The target is a TapY2 family type IVa secretion system protein from Thalassotalea.

Target sequence: MVIRTLICLTALFCSTNALAAQKQEMKCYVKDATGVDGIYLINSLQARIPYLKTDLVGKKFTKGLAKNRRIEQVVECVKETDEFDNVIARQLDRQTLR

Starting nanobody, numbered sequentially along its chain: QVQLVESGGGLVQTGDSLRLSCAASGRTSSLIIMGWFRQAPGKERELVAAINVKNGNTYYADFAKGRFTISRDNAKNMLYLRMSSLKPEDTAVYYCAAADEYLYSLSPEYFDYWGQGTQVTVSS

Every structure and effect described here comes from computer prediction, and none has been measured.

## Step 1: Tyr110

We begin with serine in place of Tyr110, in the binder's CDR3, and predicted affinity decreases sharply. The tyrosine rests against the target's Lys63 and hydrogen bonds to the backbone of Asp37. With serine, the model finds no reliable way to seat the binder. Serine keeps a hydroxyl but has neither the reach nor the ring, so the lost bulk probably matters.

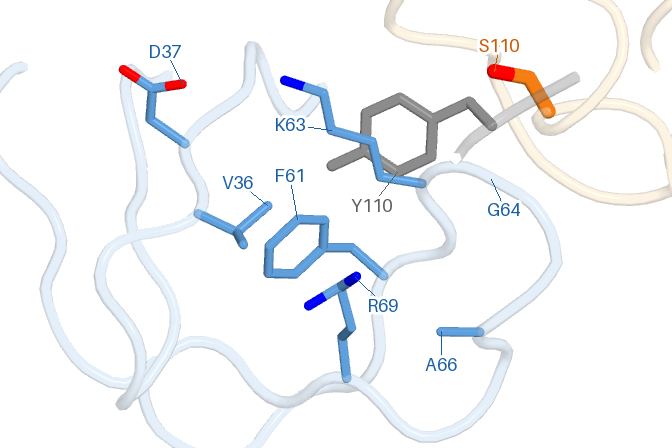
Serine in place of Tyr110 near target Asp37 and Lys63, with the old side chain gray, the new one orange and target residues blue. Throughout, dashed lines are the polar contacts of just the one model drawn; the discussion ignores those that don't recur across predictions.

## Step 2: Leu103

With tyrosine in place of Leu103, also in CDR3, the design is predicted to bind much worse. Leucine lies against the target's Lys63, whereas the variant has no dependable binding geometry. A long, rigid side chain may fit poorly here. The starting design remains the baseline.

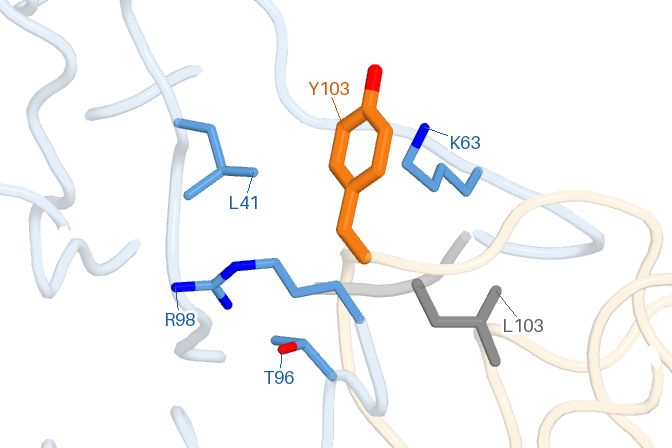
Tyrosine in place of Leu103, overlaid on the baseline pose near target Lys63 and Thr96.

## Step 3: Tyr110

Phenylalanine in place of Tyr110 is computed to be strongly favorable. The hydrogen bond to the target's Asp37 goes, but the ring now nestles among Val36, Phe61, Lys63 and Ala66. Elsewhere, the binder's Glu109 gains contact with target Ala66, while its Tyr59 loses contact with Leu97.

Taken with the serine result, this suggests a greasy patch that suits a ring without a hydroxyl. Even lysine can contribute to such a patch, through its hydrocarbon stem. Phe110 joins the baseline.

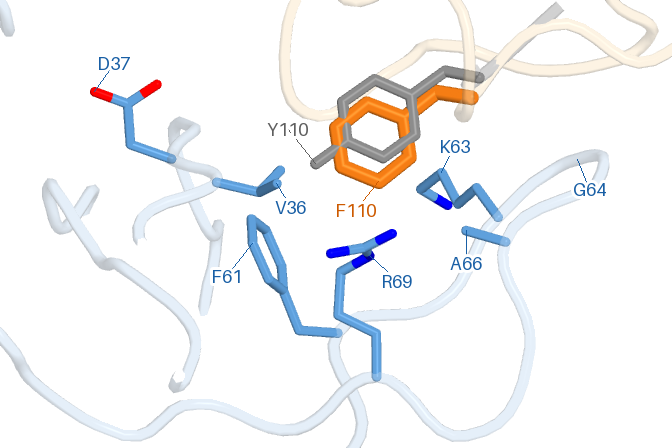
Phenylalanine in place of Tyr110, with target Val36, Phe61, Lys63 and Ala66.

## Step 4: Phe111

Next door in CDR3, threonine in place of Phe111 brings a large decrease in predicted affinity. The phenylalanine only grazes the target's Gly64 and Leu65, yet without it the complex cannot be modelled with confidence. Such light contact does not explain the loss; perhaps the ring supports the binder's own loop. We keep Phe111.

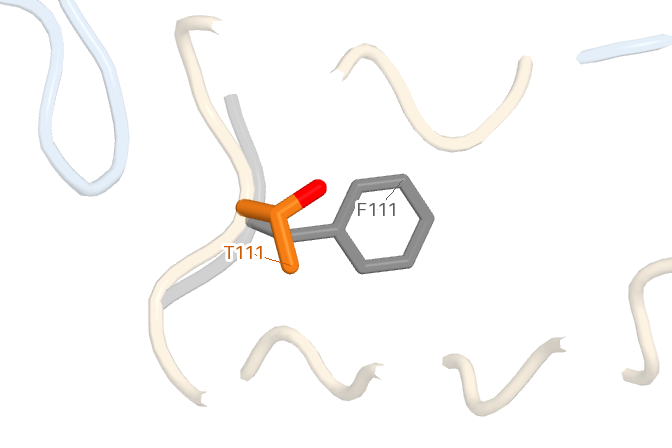
Threonine in place of Phe111, overlaid on the baseline pose, with no target residue near enough to draw.

## Step 5: Leu103

Glycine in place of Leu103 is predicted to bind far worse. In the current baseline, this leucine just brushes the target's Lys63 and Thr96, but the glycine variant has no convincing placement. Since tyrosine is also unfavorable, leucine's size and shape may help hold CDR3 in position. Glycine removes that support and adds backbone flexibility.

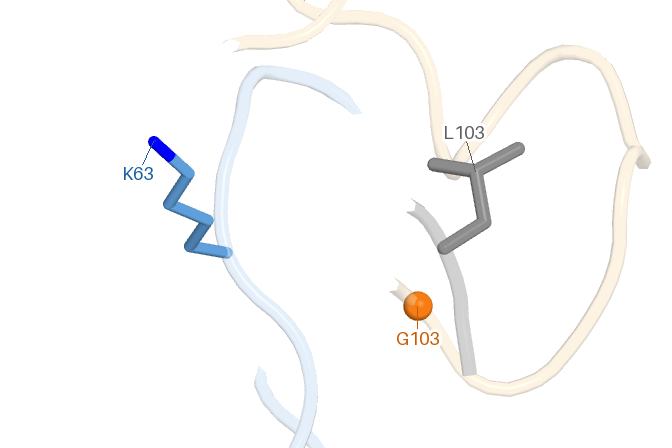
Glycine in place of Leu103, beside target Lys63.

## Step 6: Tyr104

Now consider arginine in place of Tyr104, in CDR3, which is computed to be highly unfavorable. The tyrosine is surrounded by the target's Gly38, Tyr40, Phe61, Thr62 and Lys63, and its backbone hydrogen bonds to that of Ile39, in a strand. The arginine variant yields no trustworthy complex. A flexible, positive side chain is probably a poor replacement for a flat ring among aromatic neighbours, especially with a lysine close by.

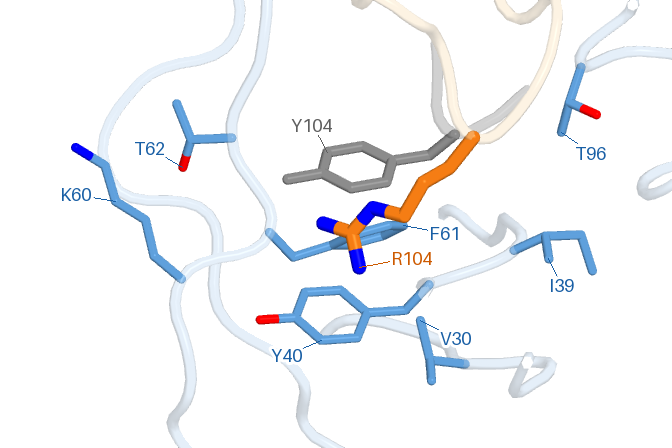
Arginine in place of Tyr104, overlaid on the baseline pose near target Ile39, Tyr40, Phe61 and Thr62.

## Step 7: Ile51

Moving to CDR2, we put phenylalanine in place of Ile51, and predicted affinity decreases. Either residue makes only glancing contact with the target's Leu97. The binder's Asn52, Asn55 and Asn57 gain interactions with that leucine, but over in CDR3, Glu109 loses its backbone hydrogen bonds to target Leu65 and Ala66, along with its packing against Ala66. The larger residue may shift the binder toward one side of the site at the other's expense. Ile51 stays.

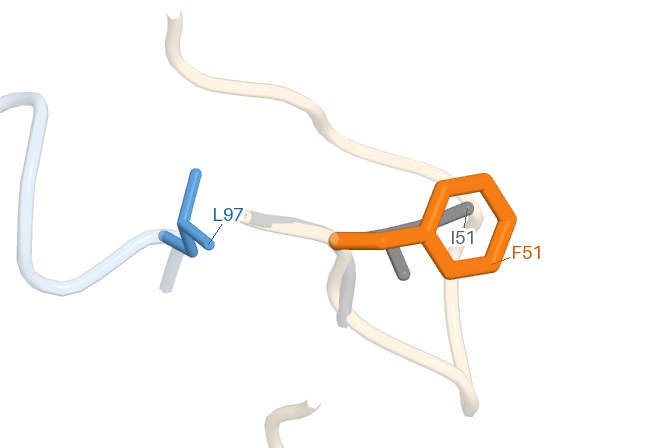
Phenylalanine in place of Ile51, near target Leu97.

## Step 8: Asn52

With proline in place of Asn52, in CDR2, the binder is predicted to bind much worse. Asparagine hydrogen bonds to the backbone of the target's Leu97, near the end of the chain, and the proline variant cannot be placed reliably. Proline has no hydrogen bond donor and also restricts the backbone, so either effect could be responsible.

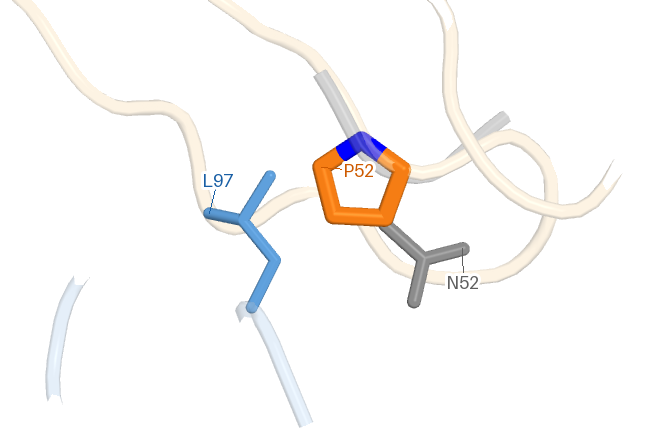
Proline in place of Asn52, overlaid on the baseline pose beside target Leu97.

## Step 9: Leu106

Glycine in place of Leu106, in CDR3, is computed to be very unfavorable. Leucine leans on Gln95, in a target helix, and hydrogen bonds to it through its own backbone. With glycine, the binding arrangement becomes uncertain. Glycine could in principle make the same bond, which points to lost side-chain packing or a looser loop as the cause.

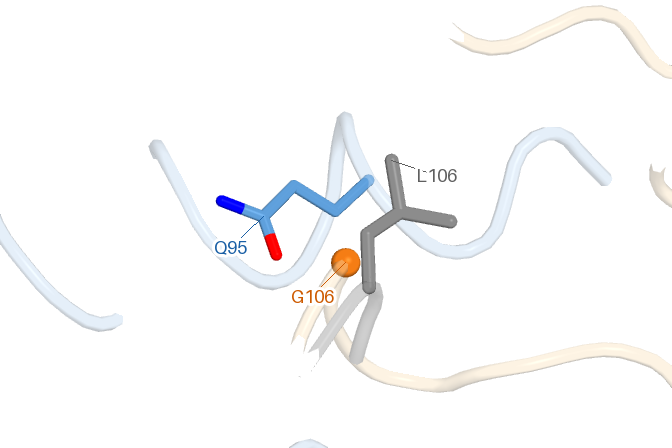
Glycine in place of Leu106, overlaid on the baseline pose beside target Gln95.

## Step 10: Leu103

With phenylalanine in place of Leu103, predicted affinity decreases steeply. Leucine's light touch on the target's Lys63 and Thr96 gives way to a complex the model cannot settle. Phenylalanine is nonpolar too, so greasiness alone seems insufficient. The tyrosine, glycine and phenylalanine results together suggest a need for a medium-sized aliphatic side chain, though the target contacts do not show why.

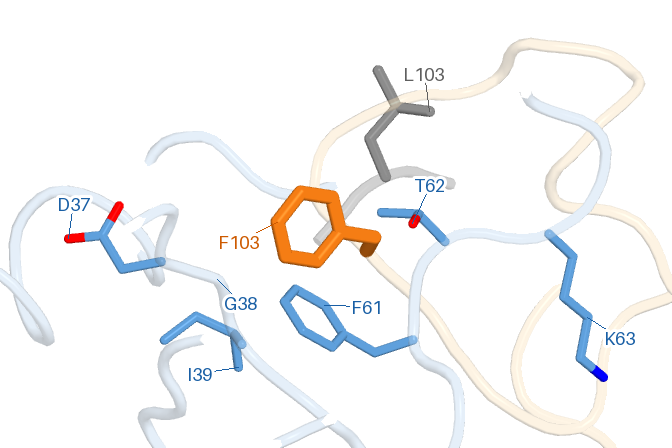
Phenylalanine in place of Leu103, with target Asp37, Ile39, Phe61 and Lys63.

## Step 11: Glu109 and Asp112

This step combines leucine in place of Glu109 with lysine in place of Asp112, both in CDR3, and the design is predicted to bind better. Glutamate forms a salt bridge with the target's Arg69 and rests against Ala66. Leucine gives these up and meets Val36, while keeping the backbone hydrogen bonds to Leu65 and Ala66. Asp112 skims target Gly64 and Leu65, and the lysine makes no consistent contact.

Nonpolar packing may be worth more here than the salt bridge, but the substitutions arrive together, so neither can take the credit. Both enter the baseline.

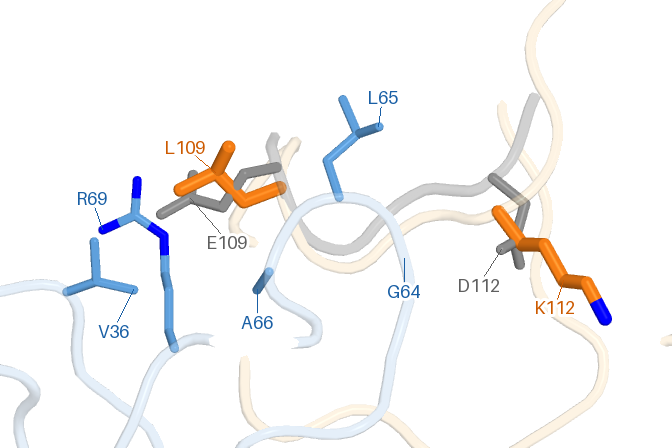
Leucine in place of Glu109 and lysine in place of Asp112, with target Val36, Leu65, Ala66 and Arg69.

## Step 12: Asn55 and Tyr104

Serine in place of Asn55, in CDR2, together with threonine in place of Tyr104, is computed to be strongly unfavorable. Asn55 sits at the fringe of the target's Leu97 and Arg98. Tyr104 is much more involved, lying against Gly38, Tyr40, Phe61 and Lys63 and hydrogen bonding to Ile39 and Thr62. The variant has no credible docked structure. Losing the ring is the likelier cause, although this pair cannot separate the effects, and neither substitution is kept.

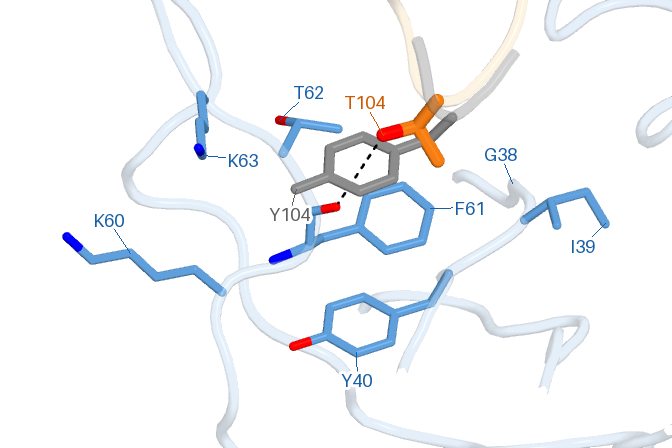
Threonine in place of Tyr104, with target Gly38, Tyr40, Phe61 and Thr62.

## Step 13: Leu109

With isoleucine in place of Leu109, predicted affinity increases. The contact with the target's Val36 and the backbone hydrogen bonds to Leu65 and Ala66 all persist, and the side chain now also presses against Ala66 and Arg69. These residues are isomers, so the gain probably comes from shape: isoleucine branches closer to the backbone, which seems to fit this surface more snugly. Ile109 goes into the baseline.

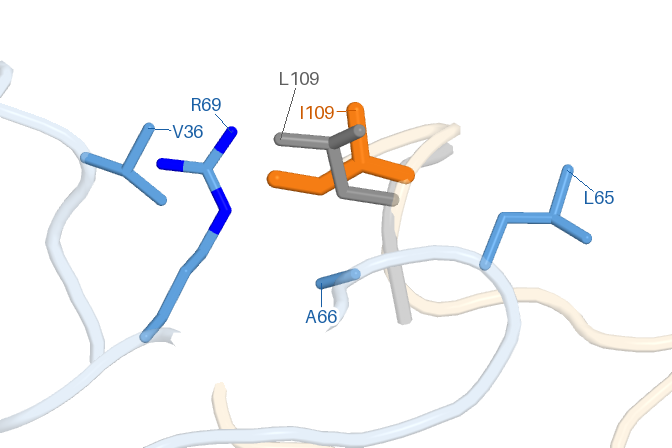
Isoleucine in place of Leu109, with target Val36, Leu65, Ala66 and Arg69.

## Step 14: Tyr102

Phenylalanine in place of Tyr102, in CDR3, leaves predicted affinity about the same. Both rings lie against the target's Arg98, and both residues hydrogen bond through their backbone to Lys63. The hydroxyl appears dispensable, but removing it brings none of the benefit seen at binder position 110. The baseline keeps tyrosine.

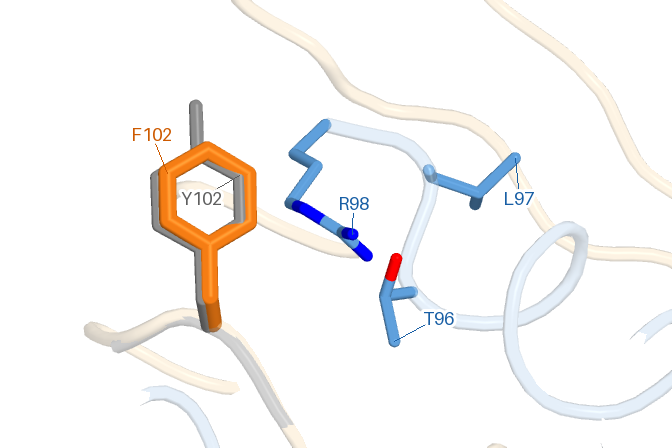
Phenylalanine in place of Tyr102, near target Thr96, Leu97 and Arg98.

## Step 15: Asn55 and Thr58

In CDR2, we pair proline in place of Asn55 with aspartate in place of Thr58, and the design is predicted to bind far worse. In this baseline, Asn55 hydrogen bonds to the backbone of the target's Arg98, while Thr58 has only marginal contact with Leu97. The variant's position on the target is unresolved. Proline may cost the bond and distort the loop, or the new negative charge may be unwelcome; we cannot tell which.

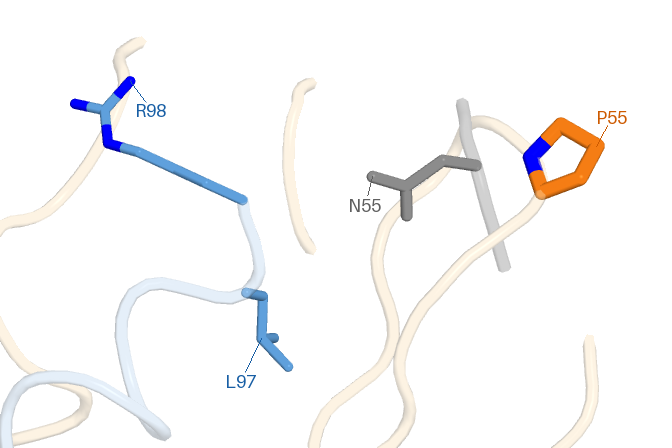
Proline in place of Asn55, overlaid on the baseline pose near target Leu97 and Arg98.

## Step 16: Tyr104

Valine in place of Tyr104 produces a large decrease in predicted affinity. It keeps the backbone bond to the target's Ile39 and sits against Gly38, Ile39 and Phe61, but no longer reaches Tyr40, Thr62 or Lys63. Hydrogen bonds also disappear elsewhere: binder Tyr59 to target Gln91, Tyr102 to Lys63, and Ile109 to Leu65. As with arginine, the ring is missing, and its broad surface probably helps align the whole interface. Tyr104 stays.

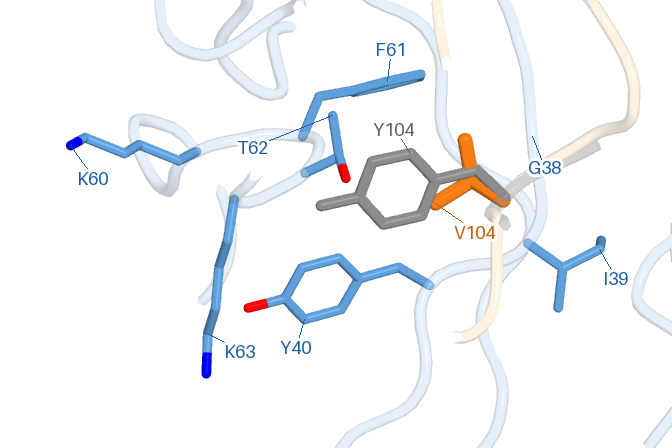
Valine in place of Tyr104, with target Gly38, Ile39, Tyr40 and Phe61.

## Step 17: Tyr59

Asparagine in place of Tyr59, in CDR2, is computed to be roughly neutral. Tyrosine lies along the target helix at Arg94 and Gln95 and hydrogen bonds to Gln91, while the shorter asparagine retains only the Gln95 contact. The longer reach apparently adds little, a reminder that a visible contact need not be an important one. The baseline is unchanged.

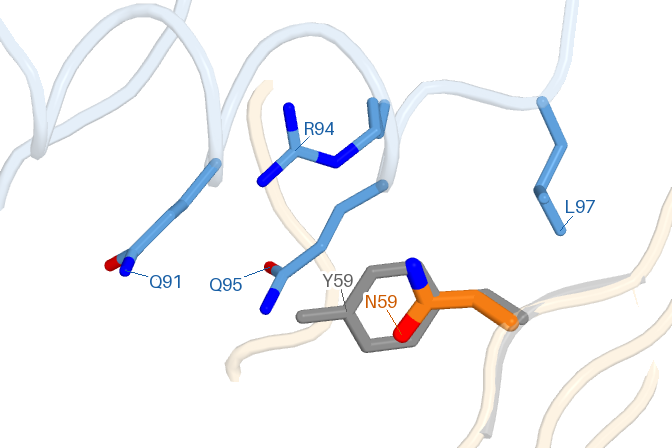
Asparagine in place of Tyr59, with target Gln91, Arg94 and Gln95.

## The resulting design

The best design is the one from step 13, carrying Ile109, Phe110 and Lys112. It is predicted to bind far better than the starting nanobody, with a confidently modelled interface.

Final sequence: QVQLVESGGGLVQTGDSLRLSCAASGRTSSLIIMGWFRQAPGKERELVAAINVKNGNTYYADFAKGRFTISRDNAKNMLYLRMSSLKPEDTAVYYCAAADEYLYSLSPIFFKYWGQGTQVTVSS

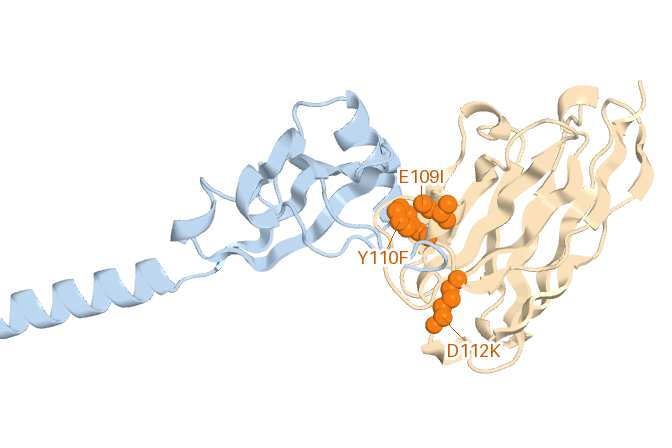
The whole final complex, with the target pale blue, the binder pale orange and the side chains that differ from the start as orange spheres.

## What this target wants

The predictions favor an interface carried mainly by CDR3. They favor tyrosine at binder position 104, spanning the target's strand around Gly38 and its loop around Phe61. They favor phenylalanine at 110 and isoleucine at 109, covering the nonpolar surface around target Val36 and Ala66, with the backbone of 109 bonded to Leu65 and Ala66. Leucine is preferred at binder position 106, against target Gln95. Leu103 and Phe111 are worth keeping despite their slight contacts, while the separate value of Lys112 is unknown.

In CDR2, the predictions favor keeping Ile51 and Asn52, with Asn52, Asn55 and Asn57 hydrogen bonding to the target backbone at Leu97 and Arg98. There is some latitude at binder position 59, which accepts asparagine, and at 102, which accepts phenylalanine.

The predictions argue against small or charged replacements at binder position 104, small polar residues at 110 and 111, glycine at 103 and 106, aromatic rings at 51 and 103, and proline at 52. Above all, they favor closely fitted nonpolar side chains beside the target's Val36, even where a hydrogen bond or salt bridge is given up.